Changing a minibinder against molybdenum cofactor guanylyltransferase

The target was molybdenum cofactor guanylyltransferase from Fulvivirga.

Target sequence: MTTRKNSDLIGIVLMGGNSQRMGKDKSQISYHDIPQYQYLFQLLSKYCSKVYLSCNAQQPTTIESSFPLIKDVNDNAGPLEGIRSAFKVVNKSILTVPCDMPGINDELILQLINSRNSDLDAVYYSDSDGRINPLFAIWESSCIEELNKFKGDSPRQFLRLVKTKVLKASSEALKNINTPDELKSYQDNQG

Starting minibinder sequence: SEIERIFDLLQELFASEDDGEKERLQRELERILRESGSRSWSYRLARAFLRHHIRAFRRRKARQ

Predicted structure:
């Protein structure tokens, strides 16, 4: 099987911070025998020329700002801050993956990549209920100018301002895990 | 830089489908990281990635 590496596509693992509903850092949960952020880094390495780890500026850390880490520029920003911070470091299109989606796999990533088009600014998924997952997406570098003008913090609102393609996948494939009950339910279903 | 080279090799290791190539890359990474001595976060992260990869690789071989 030929792995397609894209020289103009940079991988971004959105590590985020602690989740109160989970009681621990979502990036450290092991869905696949290793911490989720490591699984996602390994997964993106097959398709992206470089992979960065994006983290929240509010995380207590002795971590210096150095490759492969991107820290958020503004510590009060909402969900778009990781995207903005990534674009300030890289001058290329990005593929972002959040740590709370254990169902992310090769097939879903390849579908995003194969749907890229020079007429589009972003590609992302919607489930059968119409829920979108905007942090699991490809954001073309053409987004940068409009993102710099956008004053909100809602990925959904921003995506209305640019040219997008929406792919469909099952609610099970796109599930976010935000509570211990959801984690247990997911693990039982994988058995 | 050396840290960028280390992560380039790790990405190549993760993307490879050939066990011989994986073992060669693993040995090269072990050598570079041992010789570095750096304690920076990025080097500690690289060591963690390699350690987890080696454990996963050994588990798969043991099940064959």
């Amino acid at each position: 099987m030929t792995t397609r590496k894209n020289s103009d596509l940079i991988g971004i693992v959105l590590m985020g911070g602690n989740s109160q509903r989970m009681g621990k850092d979502k990036s450290q949960i092991s869905y696949h025998d290793i911490p989720q952020y490591q699984y996602l880094f390994q997964l993106l390495s097959k398709y992206c020329s470089k992979v960065y780890l994006s983290c929240n500026a509010q995380q207590p850390t002795t971590i210096e700002s150095s490759f492969p880490l991107i820290k958020d520029v503004n510590d009060n920003a909402g969900p778009l801050e990781g995207i903005r911070s990534a674009f300030k470091v890289v001058n290329k299109s990005i593929l972002t993956v959040p740590c709370d989606m254990p169902g992310i796999n090769d097939e879903l990533i390849l579908q995003l990549i194969n749907s890229r088009n020079s007429d589009l600014d972003a590609v992302y998924y919607s489930d059968s209920d119409g829920r979108i997952n905007p942090l699991f997406a490809i954001w073309e570098s053409s987004c940068i100018e409009e993102l710099n003008k956008f004053k909100g913090d809602s990925p959904r609102q921003f995506l209305r301002l640019v040219k997008t393609k929406v792919l469909k996948a099952s609610s099970e494939a796109l599930k976010n895990i935000n509570t211990p009950d959801e984690l247990k339910s997911y693990q039982d279903n994988q058995g | 830089s050396e840290i960028e080279r280390i992560f380039d090799l790790l990405q190549e290791l993760f993307a490879s489908e050939d066990d011989g190539e994986k073992e060669r890359l693993q040995r090269e990474l072990e050598r570079i990281l041992r010789e570095s001595g750096s304690r920076s976060w990025s080097y500690r992260l690289a060591r963690a990635f390699l350690r987890h990869h080696i454990r996963a690789f050994r588990r798969r071989k043991a099940r064959q």

Every structure and every shift in binding described here was predicted by computation, and none was measured.

The first step made the changes Asp8→Asn/Arg59→Tyr in the starting binder, and predicted binding was weaker. Asp8, on helix 1, had formed a salt bridge with target Lys50, while Arg59, on helix 3, had grazed target Asp33. Neither replacement held a steady contact. Removing charges that complemented the target was a plausible cause, and the starting design remained the parent, the best design so far.

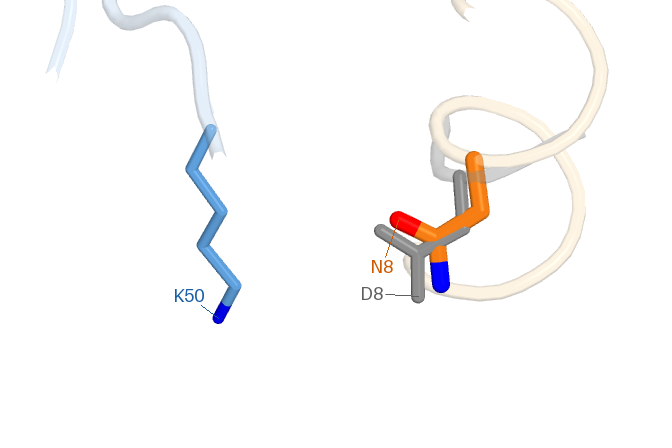
Asp8→Asn is shown near target Lys50, with the old side chain in gray, the new one in orange and the target in blue. Dashes in these pictures mark polar contacts in a single prediction; a bond that most other predictions lack is treated as absent in the text.

Step two, Gln11→Met/His53→Tyr, was predicted to bind better and became the parent. On helix 1, Gln11 had rested against target Ser45 and Lys50 and hydrogen-bonded to the backbone of Cys48 and Val51. Methionine gave up those bonds, but added packing against target Phe41 and Val51 and a backbone hydrogen bond to Arg4. Its flexible, nonpolar side chain may have suited this partly hydrophobic patch.

On helix 3, Tyr53 brushed target Gln42, where histidine had made no lasting contact. Binder Arg59 and Arg63 also gained a hydrogen bond and a salt bridge, respectively, with target Asp33, so the gain could not be assigned to methionine alone.

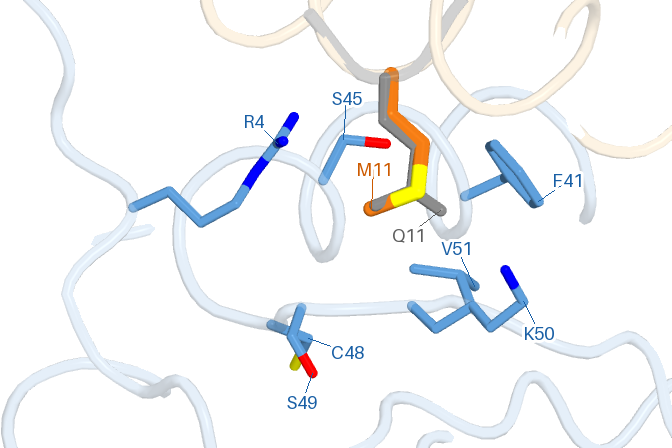
Gln11→Met is shown with target residues including Arg4, Phe41, Ser45, Lys50 and Val51.

With Phe7→Tyr/Ala15→Asp/Phe49→Leu in step three, predicted binding was far weaker. In the parent, Phe7 had lain against target Phe41, Phe67 and Pro68, and binder Ala15 against target Lys46. Phe49, on helix 3, had nestled among target Tyr37, Gln38, Phe41 and Leu53. The variant could not be placed reliably on the target, so its contacts were unknown, though disturbing both aromatic patches may have been costly.

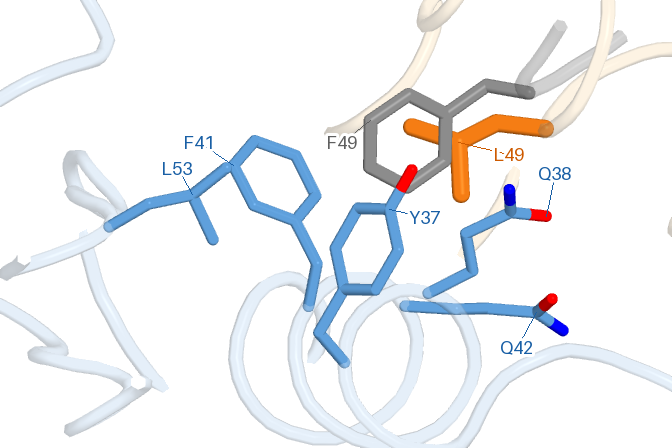
Phe49→Leu is shown with target Tyr37, Gln38, Phe41, Gln42 and Leu53.

Step four combined Met11→Phe/Glu17→Leu/Phe49→Ile and was predicted to bind far worse. Glu17, in a binder loop, had only skimmed target Met1, whereas binder Met11 and Phe49 were both well packed. A rigid ring at 11 or a branched side chain at 49 therefore seemed the likelier problem, but there was no dependable model of the complex to confirm it.

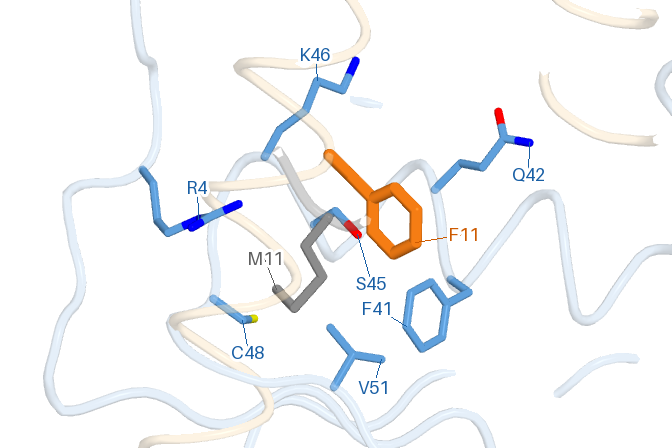
Met11→Phe is overlaid on the parent's pose, near target Arg4, Phe41, Ser45 and Val51.

Asp8→Gln/Phe49→Leu, the fifth step, also left predicted binding far weaker. It removed the charge that had paired with target Lys50 and the ring that had met target Tyr37 and Phe41, and the binder's placement was again uncertain. Steps three to five had all replaced Phe49, which pointed to that ring as important, although none changed it alone.

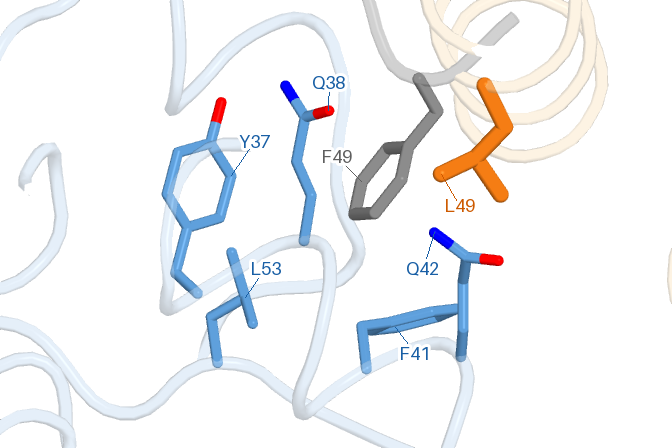
Phe49→Leu is shown beside target residues including Tyr37, Phe41 and Leu53.

Step six was Glu12→Asp alone, and predicted binding was about the same. On helix 1, glutamate had made only glancing contact with target Arg4, and the shorter aspartate formed a salt bridge with it. Such a pairing may add little when both charges are already well served by water. The parent was kept.

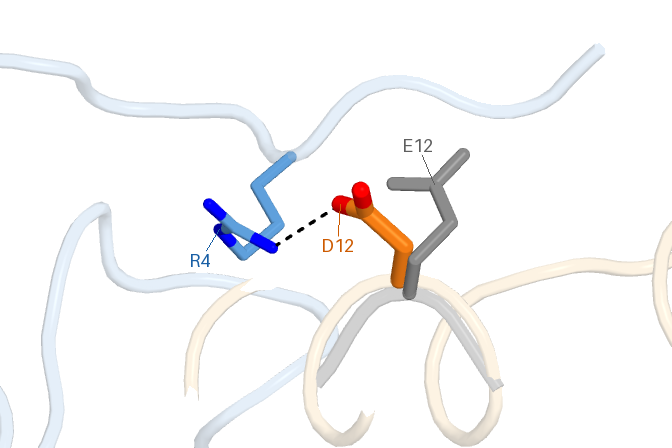
Glu12→Asp is shown next to target Arg4.

In step seven, Glu12→Asp/Trp41→Tyr/Ala48→Glu gave stronger predicted binding, and all three changes were carried forward. This time Asp12 had no stable partner. On helix 3, Trp41 had leaned on target Ile63 and Leu69, and the smaller tyrosine kept only Leu69. Binder Ala48 had made a backbone hydrogen bond to target Gln38, which the new glutamate merely brushed.

These contacts did not explain the gain. Since Glu12→Asp had been neutral alone, the benefit probably involved one or both of the other changes.

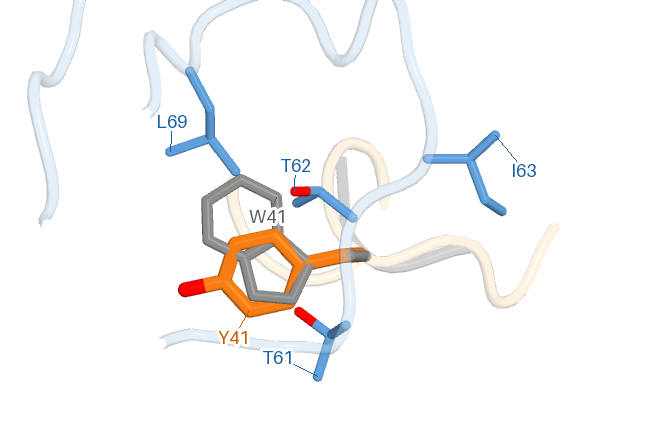
Trp41→Tyr is shown with target Thr61, Thr62, Ile63 and Leu69.

Step eight, Glu48→Lys/Phe49→Tyr, was predicted to bind far worse than the new parent. It reversed a charge near target Gln38 and added a hydroxyl to the neighboring binder ring. Burying that hydroxyl near target Phe41 and Leu53 could have been unfavorable, but no trustworthy pose emerged, and the charge reversal might also have contributed.

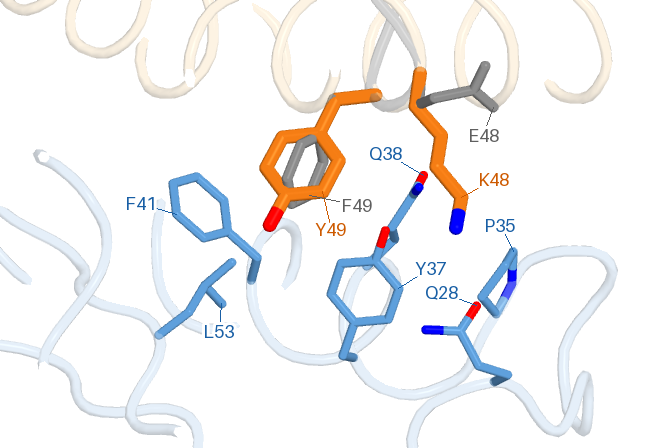
Glu48→Lys/Phe49→Tyr is overlaid on the parent's pose, near target Tyr37, Gln38, Phe41 and Leu53.

After Phe7→Trp/Ala15→Leu in step nine, predicted binding was far weaker. Tryptophan kept the old ring's contacts with target Phe41, Phe67 and Pro68, and leucine reached target Ser45 as well as Lys46. Nearby, however, binder Met11 lost target Val51, and binder Phe14 lost target Ser45. Extra bulk at one or both positions may have kept helix 1 from settling against the target.

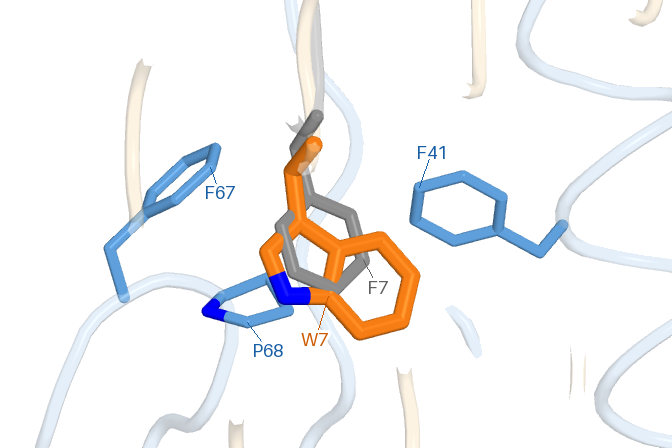
Phe7→Trp is shown with target Phe41, Phe67 and Pro68.

The tenth step introduced Glu48→Tyr/Tyr53→Gly, and the variant was predicted to bind far worse. Both positions stayed in marginal contact, with target Gln38 and Gln42 respectively, and binder Met11 even gained packing against target Ser49. The contacts offered no explanation. Glycine tends to destabilize helices, so a less stable helix 3 was one possibility.

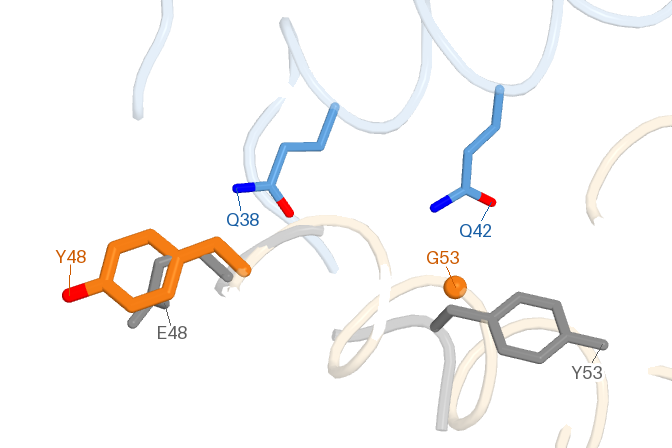
Glu48→Tyr/Tyr53→Gly is shown with target Gln38 and Gln42.

Predicted binding was also far weaker with Glu48→Leu/Phe49→Ile, step eleven. Position 48 simply exchanged a light touch on target Gln38 for one on Tyr37. Isoleucine at 49, however, kept only target Gln38, losing Tyr37, Phe41 and Leu53. A new hydrogen bond from binder His52 to target Gln38 did not make up the difference. The smaller, branched side chain apparently could not span the patch that phenylalanine had covered.

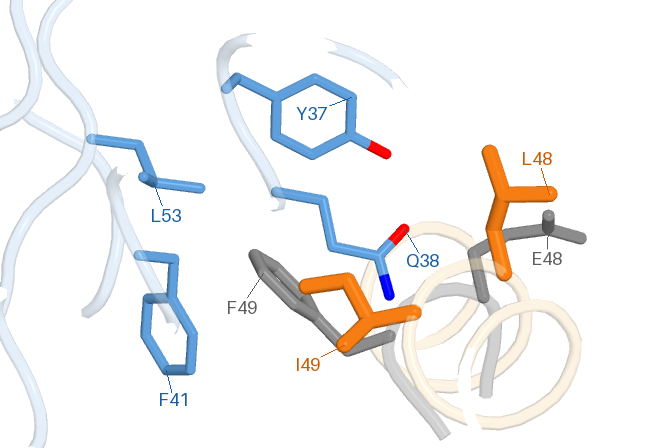
Glu48→Leu/Phe49→Ile is shown with target Tyr37, Gln38, Phe41 and Leu53.

Step twelve, Phe7→Val/Tyr41→Phe, was predicted to bind worse. Valine held on to target Phe67 but no longer reached target Phe41 or Pro68, and binder Glu4 lost its own contact with target Phe67. At binder position 41, the ring lost its hydroxyl and shifted from target Leu69 to Ile63. Thinner packing at position 7 was a reasonable explanation, though the two changes were not separated.

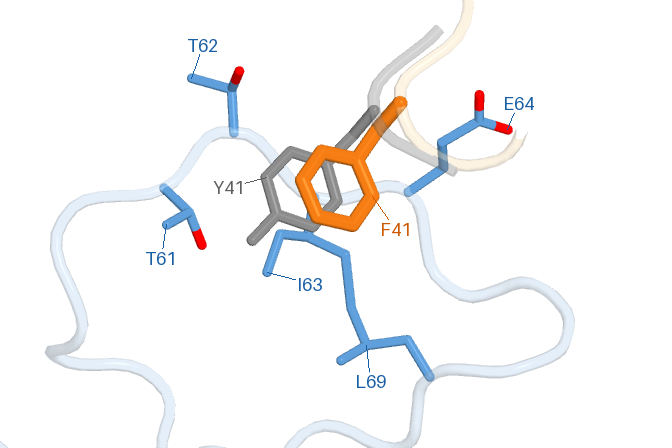
Tyr41→Phe is shown with target residues including Ile63 and Leu69.

Step thirteen made Phe7→Trp by itself. Predicted binding was essentially unchanged, and the parent stayed. The larger ring met the same target residues, Phe41, Phe67 and Pro68, so this patch appeared to accept either aromatic side chain. That suggested the large loss in step nine had come from Ala15→Leu, alone or together with tryptophan.

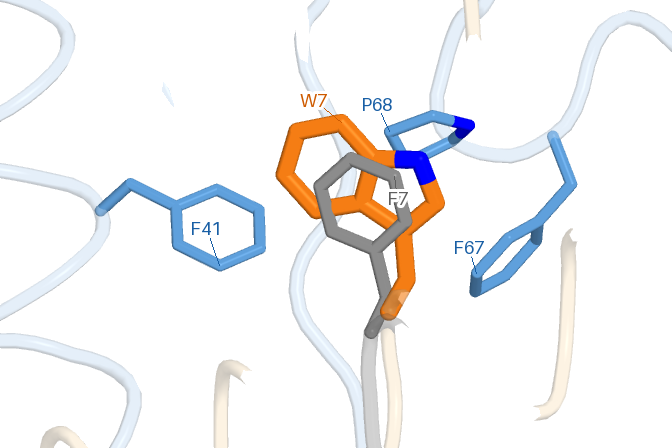
Phe7→Trp is shown beside target Phe41, Phe67 and Pro68.

With His52→Asn in step fourteen, predicted binding was stronger, and the variant became the parent. On helix 3, histidine had rested against target Ile34, Pro35 and Gln38. Asparagine let go of Pro35, kept the other two and hydrogen-bonded to Gln38. On helix 1, binder Asp8 also gained salt bridges with target Arg4 and Lys5. The gain belonged to this single change, perhaps through a good fit between two amide side chains, perhaps partly through those distant charge pairs.

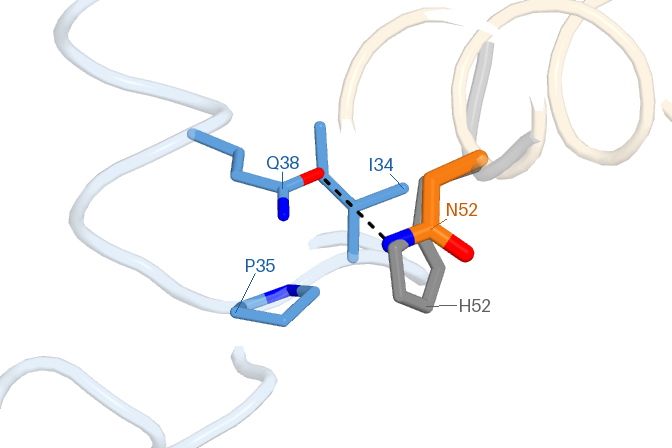
His52→Asn is shown with target Ile34, Pro35 and Gln38.

Step fifteen, Leu45→Val/Glu48→Gln, was predicted to bind about as well as the parent and was not kept. On helix 3, leucine had packed against target Tyr37 and Leu53, which valine scarcely reached, while glutamine gained a hydrogen bond to that tyrosine. Binder Asp8 switched from target Arg4 and Lys5 to Lys50, and binder Met11 lost its packing against target Arg4. The gains and losses may have offset each other.

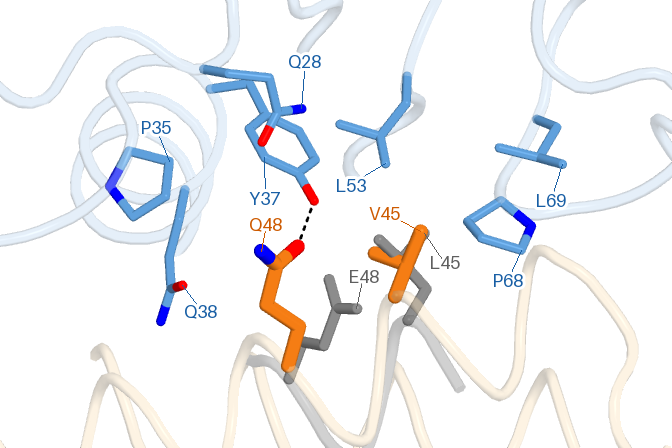
Leu45→Val/Glu48→Gln is shown with target residues including Tyr37, Gln38 and Leu53.

The best design overall came from step fourteen. It carried Gln11→Met/Glu12→Asp/Trp41→Tyr/Ala48→Glu/His52→Asn/His53→Tyr, had a confidently modelled interface and was predicted to bind far better than the start.

Final minibinder sequence: SEIERIFDLLMDLFASEDDGEKERLQRELERILRESGSRSYSYRLAREFLRNYIRAFRRRKARQ

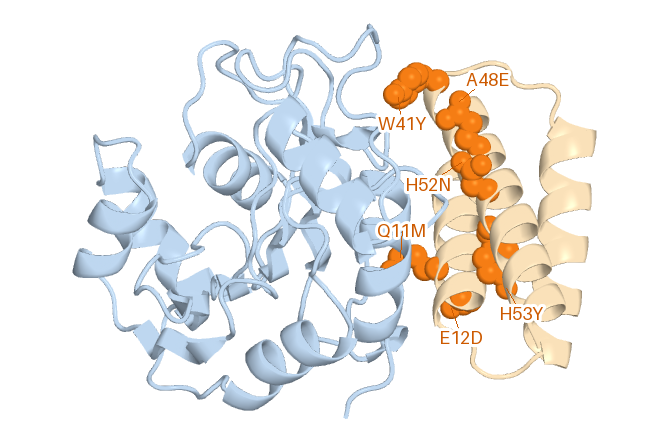
The final complex is shown with the target in pale blue, the binder in pale orange and the side chains that differ from the start as orange spheres.

Taken together, the predictions favored hydrophobic packing around target Phe41, supplied by binder Phe7, Met11, Phe14 and Phe49. Position 49 appeared to need phenylalanine: every variant with leucine, isoleucine or tyrosine there was predicted to bind far worse, although each carried other changes. Position 7 accepted phenylalanine or tryptophan, and flexible methionine at 11 was part of an improved pair.

Around that core, the predictions favored asparagine over histidine at binder position 52, facing target Gln38. The best model also set acidic side chains at 8 and 12 against target Arg4 and Lys5, binder Tyr41 against target Gln59, Ile63 and Leu69, and binder Ser42 in a hydrogen bond with target Ser66. On the less direct evidence of combined changes, the predictions argued against a bulky residue at 15, a small one at 7, glycine at 53 and loss of the negative charge at 8.